# A nanobody against an anti-sigma factor antagonist

The binder covers a largely helical surface on the anti-sigma factor antagonist from Nonomuraea. Leucine and valine side chains give this surface a hydrophobic character, with polar and charged residues alongside them. Every structure and binding change described here is a computer prediction, with no laboratory measurement behind it.

Target sequence: MSPLILSCRELPGGVLITVAGELDSSNSDKLQTYAERYCRLGADMVLDLHGLTFLDSRGLHVLLRLQAAVRAQGGVLRLADVQELPARVLEITGVRQALVIEPDVRQAIAAMRERRPDDARLPGGR

Starting nanobody: DVQLVESGGGLVQAGGSLRLSCAASGFFYDDDFEYWGRQAPGKGREWVSGILFDIGFTAYASSVKGRFTISRDNAKNTLYLQMNNLKPEDTALYYCAKLVFTYRLLDYWGQGTQVTVSS

Predicted complex (target, then binder):
């Protein structure tokens, strides 16, 4: 079992969370708790999944719950850089249909900016 | 291990309805993914509908959305597919399946139940 490694970077209009390792029943609550700390009113969330090598049904559950939480706050959850085995899990289960997936982080951030062109700088930074 | 047995198929006229059942036995995890697939004569397998019951997630192939409803009765350990407004192109062998994540995506499949829709 690869340990789940999480890190975060603030973005104009949201947050980027890097997720690495395997996401399964032993650690799915860790991701949910971590990501919920950054779920803010109106804020988008990008998950950088380039380092995520596997997920199971508990991982799918966390992704769907995070999407619901982000939407409830008025934001959009985007997954970026989904690797081959996690992509296969998403496809087989049909969960891919329910999620917003971008090819890489750069494109996920670009999509976030297209939705929020006026949020390129935080108000406090002016 | 899991054993899956489908029932409820049969011959029905176009516009009619059928309810398929999939009874499961053996050991299983309630948070596994369950789904229906179908295979028409001379065609490959087609994913029809799936459910993650724990979180209330359901998904449907576009060809059946609005006409079919997947559901589960946990007390009976039974998966259902309610099929309304059936069309001749729905004619297929329908099978249920269970994706078990604990065994790294091991699928269990039933043998299927035949649905034939006449015009």
């Amino acid at each position: 079992m690869s340990p789940l490694i999480l890190s975060c970077r603030e973005l104009p209009g949201g947050v980027l969370i890097t997720v690495a390792g395997e996401l399964d029943s032993s650690n799915s609550d860790k991701l949910q708790t971590y990501a919920e700390r950054y779920c803010r009113l109106g804020a988008d969330m990008v998950l950088d999944l380039h380092g995520l090598t596997f997920l199971d049904s508990r991982g799918l559950h966390v992704l769907l719950r995070l999407q619901a939480a982000v939407r409830a706050q008025g934001g959009v959850l985007r997954l970026a850089d989904v690797q081959e085995l996690p992509a296969r899990v998403l496809e087989i289960t049909g969960v891919r249909q329910a999620l917003v997936i971008e090819p890489d982080v750069r494109q996920a951030i670009a999509a976030m900016r297209e939705r929020r062109p006026d949020d390129a700088r935080l108000p406090g930074g002016r | 291990d899991v054993q899956l047995v489908e029932s409820g198929g049969g011959l029905v006229q176009a516009g009619g309805s059928l309810r398929l059942s999939c009874a499961a036995s053996g050991f299983f995890y309630d948070d596994d993914f369950e789904y229906w697939g179908r295979q028409a004569p001379g065609k490959g397998r087609e994913w029809v509908s799936g459910i993650l019951f724990d979180i209330g997630f359901t998904a449907y192939a576009s060809s059946v959305k609005g006409r079919f409803t997947i559901s589960r009765d946990n007390a009976k350990n039974t998966l259902y597919l309610q099929m309304n407004n059936l069309k001749p192109e729905d004619t297929a062998l329908y099978y249920c399946a269970k994706l078990v994540f604990t065994y790294r995506l091991l699928d269990y499949w039933g043998q299927g139940t035949q649905v034939t829709v006449s015009s």

Numbering runs sequentially along each chain, without an antibody scheme. Residues belong to the binder unless marked as the target's. Each candidate is made from, and compared with, the reference: the best design up to that point.

## The CDR3 loop

What do Y103K and R104S do, given that neither original residue keeps steady contact with the target?

Result: A predicted gain makes this candidate the reference. K103 forms a salt bridge with target E22 and lies against target F54 and L85, while S104 makes no steady contact. Framework residues join in: W47 meets target G94 and hydrogen-bonds to the backbone of target I92, and the Y60 backbone bonds to target Q97. The new charge pair plausibly helps, though neither mutation is tested alone.

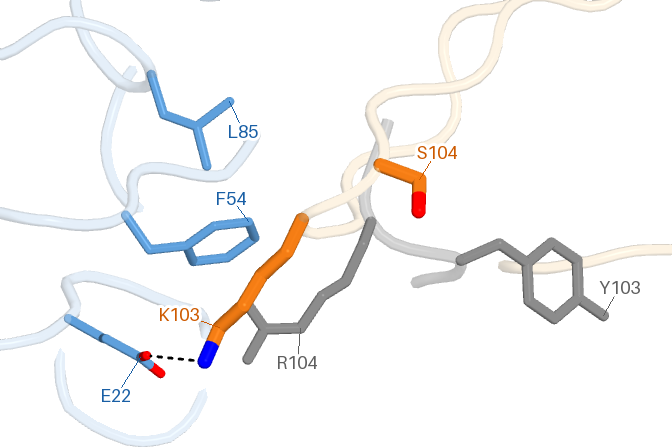
Y103K and R104S, with the old binder laid onto the new pose, showing old side chains in gray, new ones in orange and target E22, F54 and L85 in blue. The close-ups each come from a single predicted structure, whose polar contacts are dashed; the text counts only contacts that most of the models share.

## Around CDR1 and CDR2

T58 in CDR2 has no steady target partner. Does T58I make a difference?

Result: Predicted binding is about the same, and the reference stays. I58 also finds no partner, which probably explains the indifference.

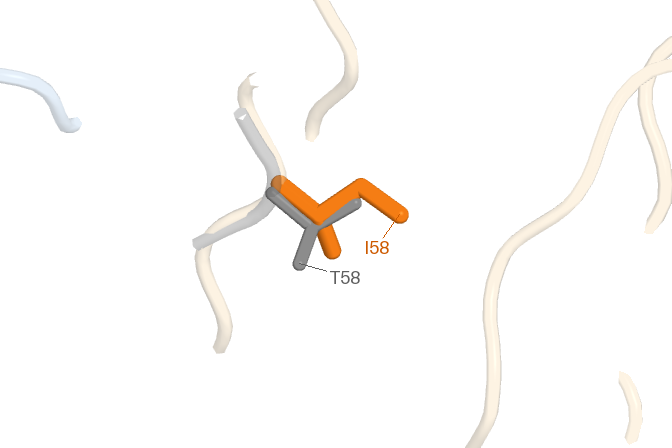
T58I, with no target residue near enough to draw.

Y35 in CDR1 only grazes target I92. What happens when Y35A removes its ring?

Result: The prediction is essentially unchanged, and the mutation is not kept. A35 has no steady contact, and the bond from Y60 to target Q97 disappears, so both ring and bond seem dispensable here.

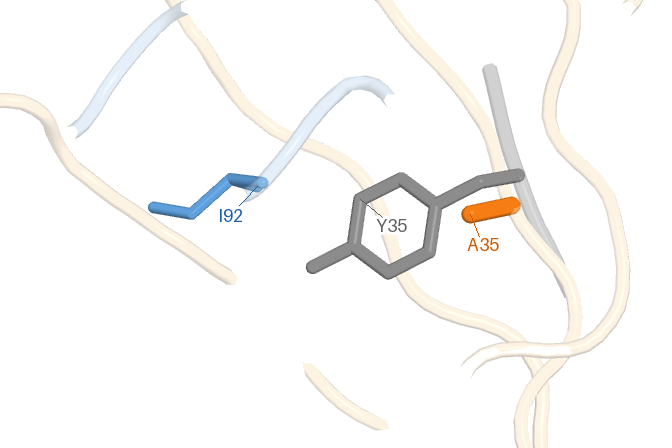
Y35A beside target I92.

F33 in CDR1 rests on target T93, and F57 in CDR2 on target L64, V95 and A98. How do F33W and F57L fare together?

Result: The predicted loss is large, and the binder cannot be placed reliably. Tryptophan may crowd its site, or leucine may cover the hydrophobic patch poorly.

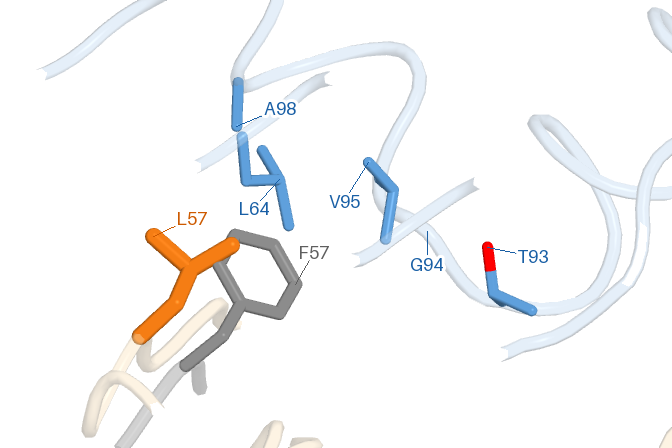
F57L among target L64, T93, G94, V95 and A98.

What about D32S and L106P, where D32 in CDR1 brushes target S57 and L106 in CDR3 has no steady contact?

Result: This pair brings a predicted loss. Its pose is uncertain, so contacts cannot show which mutation is responsible.

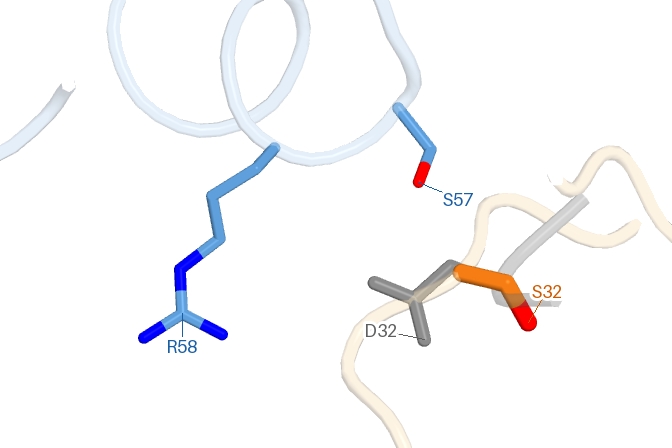
D32S near target S57 and R58.

Y35 lightly touches target I92, while L52 in CDR2 skims target L60, L64 and V95. What follows from Y35W with L52I?

Result: A large predicted loss follows, with no dependable pose. A bigger ring or a branch nearer the backbone could disturb the binder's own packing.

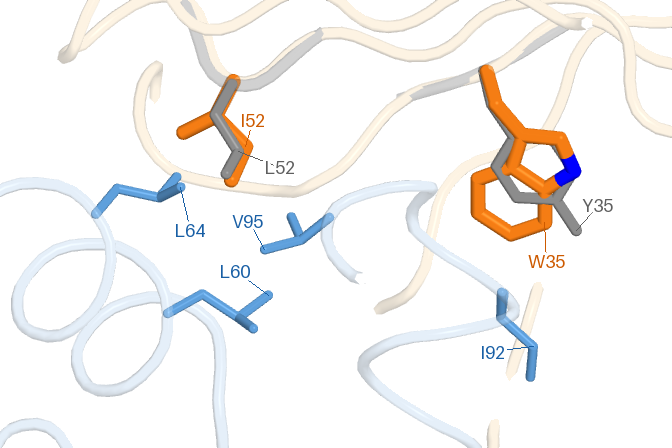
L52I and Y35W, laid onto the earlier pose, with target L60, L64, I92 and V95.

D54 in CDR2 forms a salt bridge with target R58, and F57 covers target L64, V95 and A98. What if both become glutamate, through D54E and F57E?

Result: The candidate shows a predicted loss and an unsettled pose. Placing a charge on a hydrophobic patch is a likely cost, although this pair cannot separate the two effects.

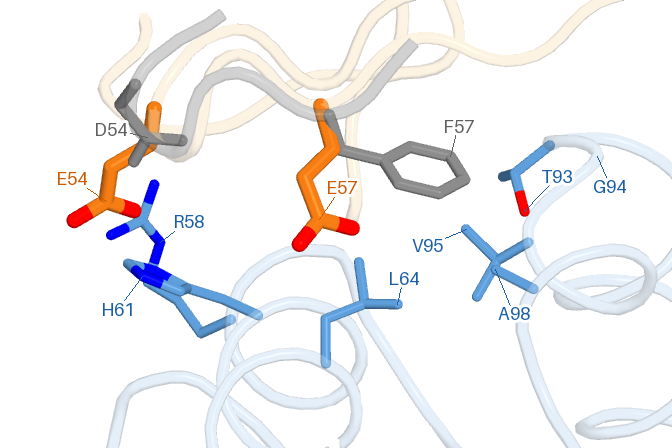
F57E and D54E, laid onto the earlier pose, with target residues including R58, H61, L64 and V95.

How does F57I alone, which keeps the side chain hydrophobic, compare with the ring on target L64, V95 and A98?

Result: It gives a predicted loss, without a trustworthy pose. Hydrophobicity alone appears insufficient, and the patch may need phenylalanine's broad, flat shape.

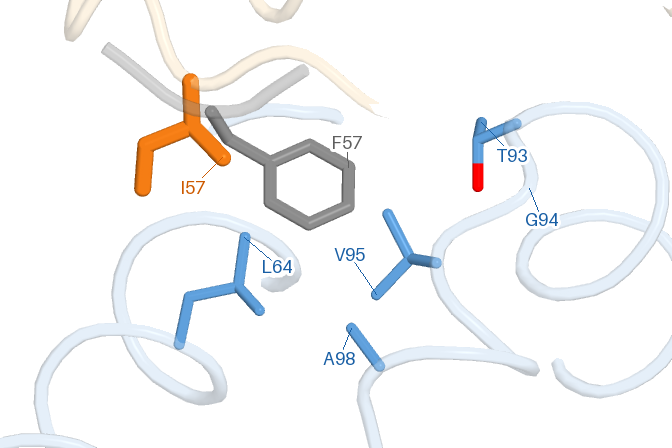
F57I facing target L64, T93, G94, V95 and A98.

## Opposite target R58

D54 pairs with target R58. What does D54E do by itself?

Result: The predicted gain is large, and this candidate becomes the reference. E54 keeps the salt bridge and also lies against target H61. Its extra methylene probably gives the same charge a better reach. This points to F57E as the liability in the earlier pair.

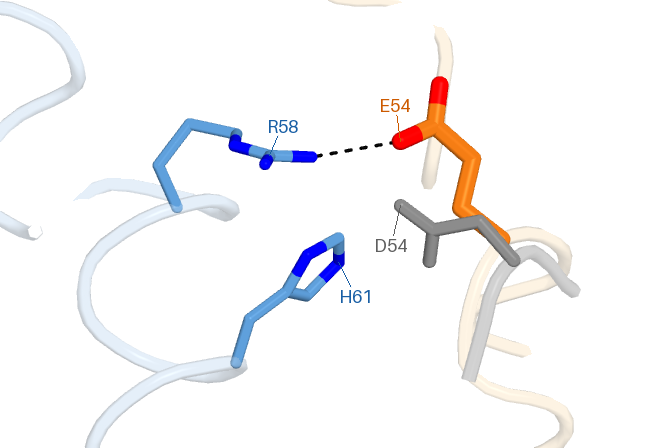
D54E with target R58 and H61.

E54 now engages target R58 and H61, while Y35 has no steady contact. How do Y35I and E54W change things?

Result: They cause a large predicted loss and leave the pose unresolved. Tryptophan cannot supply the negative charge that suits arginine, which may be the reason, though Y35I could contribute.

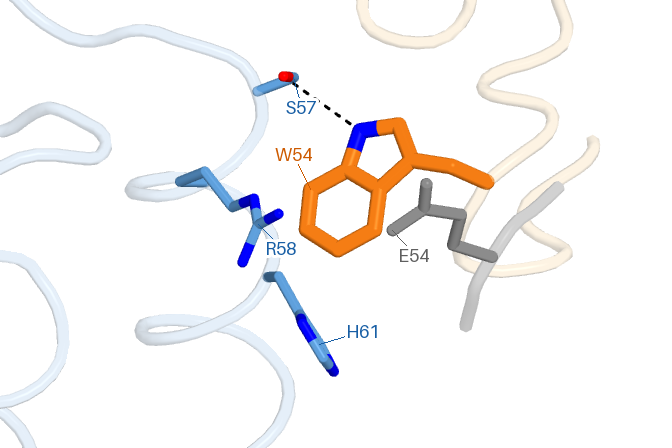
E54W near target S57, R58 and H61.

## Across the helical face

F57 covers target L64, G94, V95 and A98, and F101 in CDR3 sits against target D56, S57, L60, V89 and T93. What comes of F57D with F101K?

Result: A large loss is predicted, and no reliable pose emerges. Both charges would probably have to shed water to occupy sites that suit nonpolar rings.

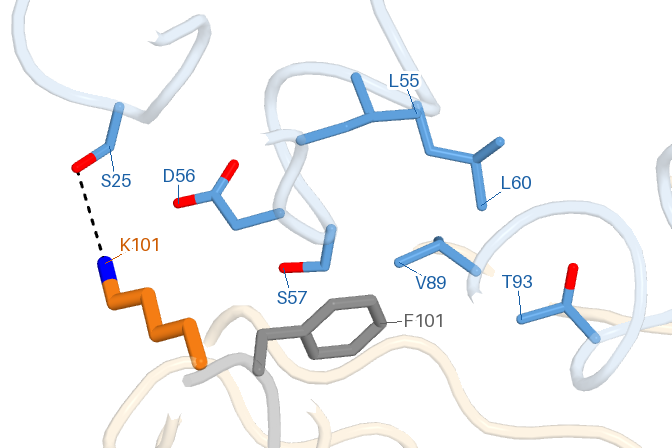
F101K with target residues including D56, S57, L60, V89 and T93.

F33 leans on target T93, and L106 has no steady partner. What is the effect of F33A with L106P?

Result: The pair yields a predicted gain and joins the reference. A33 only grazes target T93, and P106 makes no steady contact. L52 trades target L60 for T93, W47 gains target Q97, and I55 loses target L64. Removing the ring may let the binder resettle, or proline may stiffen CDR3. Neither is isolated, and L106P also appears in an earlier predicted loss.

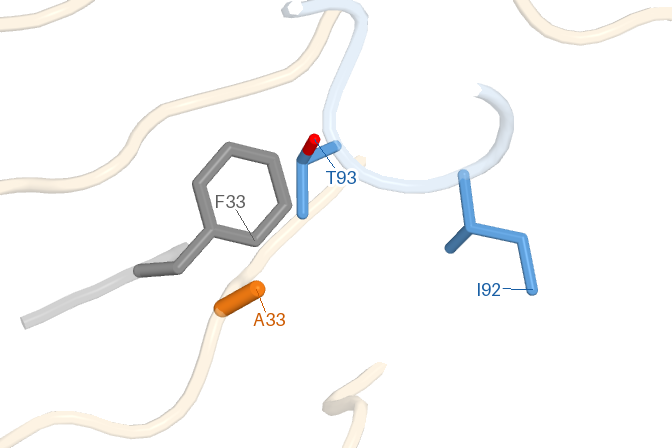
F33A beside target I92 and T93.

F101 still spans target D56, S57, L60, V89 and T93, while K103 engages target E22 and F54. How do F101L and K103R compare?

Result: The outcome is a predicted loss. L101 retains only target D56 and S57, whereas R103 keeps lysine's partners and adds a salt bridge to target D24. The lost hydrophobic packing seems to outweigh the added charge pair.

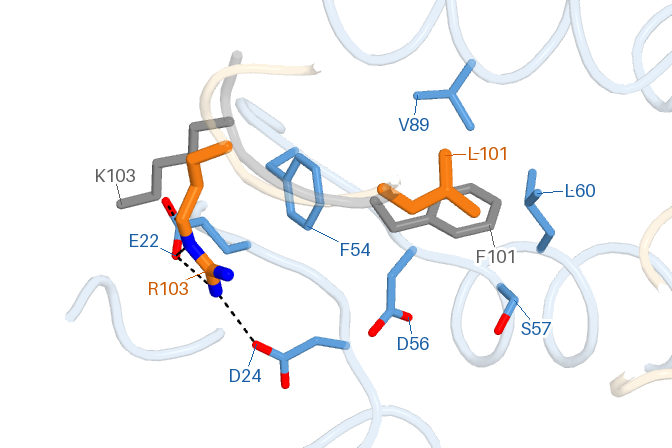
F101L and K103R with target E22, D24, F54, D56, S57, L60 and V89.

In CDR3, T102 brushes target F54, and L105 nestles against target L85, R88 and V89. What do T102A and L105D bring?

Result: Together they produce a predicted loss. A102 still brushes target F54, but D105 holds no steady contact and F101 loses target T93. Losing leucine's packing is the likelier cause, and aspartate forms no compensating salt bridge with target R88.

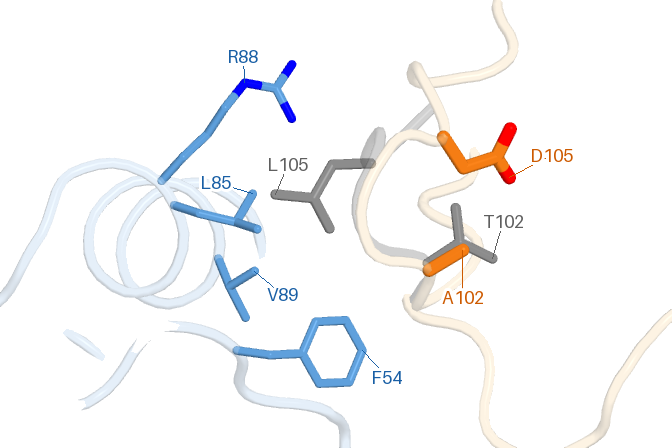
L105D and T102A with target F54, L85, R88 and V89.

V100 in CDR3 has no steady target contact. Does V100L matter?

Result: It leads to a large predicted loss, although L100 also lacks steady contact. In CDR1, D31 gains packing against target R58, and A33 gains target T93 plus a backbone hydrogen bond to target S57. Meanwhile L52, L99 and F101 lose target T93, I92 and L60, respectively. Valine may therefore act indirectly, shaping the loop that positions its neighbors.

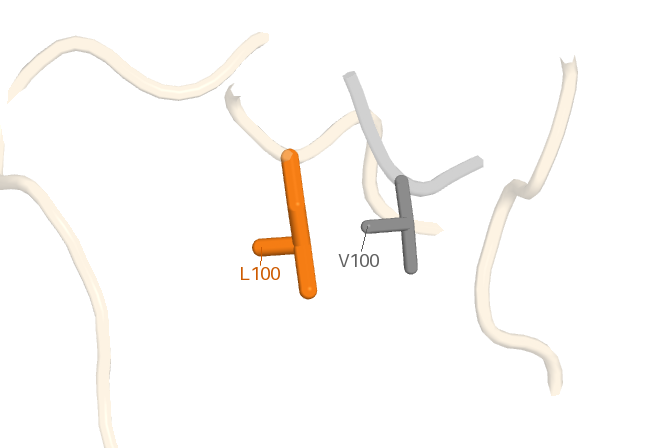
V100L, with no target residue within drawing distance.

F57 lies over target L64, G94, V95 and A98, and S104 just reaches target R88. What happens with F57M and S104Y?

Result: The prediction is a large loss with an uncertain pose, so the reference stands. Flexible methionine may replace the ring poorly, or tyrosine may crowd CDR3.

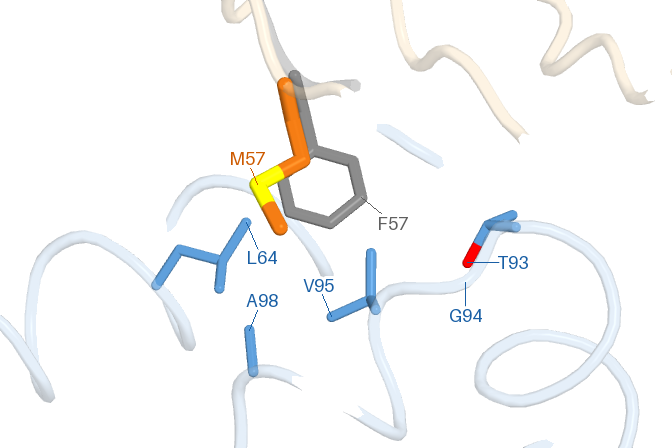
F57M among target L64, T93, G94, V95 and A98.

## What this target wants from a binder

The best design carries F33A, D54E, Y103K, R104S and L106P. It shows a large predicted gain over the start, and its interface is modelled with confidence.

Final nanobody: DVQLVESGGGLVQAGGSLRLSCAASGFFYDDDAEYWGRQAPGKGREWVSGILFEIGFTAYASSVKGRFTISRDNAKNTLYLQMNNLKPEDTALYYCAKLVFTKSLPDYWGQGTQVTVSS

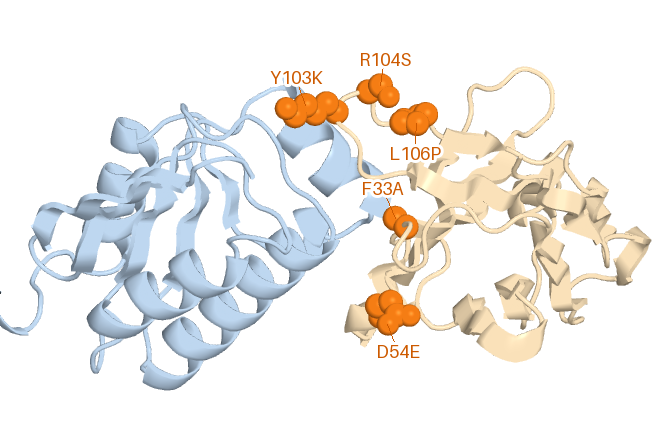
The final complex, with the target pale blue, the binder pale orange and side chains that differ from the start as orange spheres.

The predictions favor phenylalanine at two hydrophobic sites: F57 over target L64, G94, V95 and A98, and F101 against target L60, V89 and T93. Every candidate replacing either ring shows a predicted loss, though only F57I is tested alone. L105 extends the nonpolar packing across target L85, R88 and V89. Y35, L52, I55 and L99 add further packing, while framework W47 and Y60 supply hydrogen bonds.

Around this core, the predictions favor complementary charges with enough reach: lysine at 103 facing target E22, and glutamate at 54 near target R58. The latter salt bridge appears when D54E is introduced, but is not among the final model's steady contacts. A33, S104 and P106 are favored only as parts of paired mutations.

The predictions argue against charges at 57, 101 or 105 and, less directly, against tryptophan at 33, 35 or 54, all tested in pairs. They also favor keeping V100, where a single added carbon brings a large predicted loss without any steady contact with the target.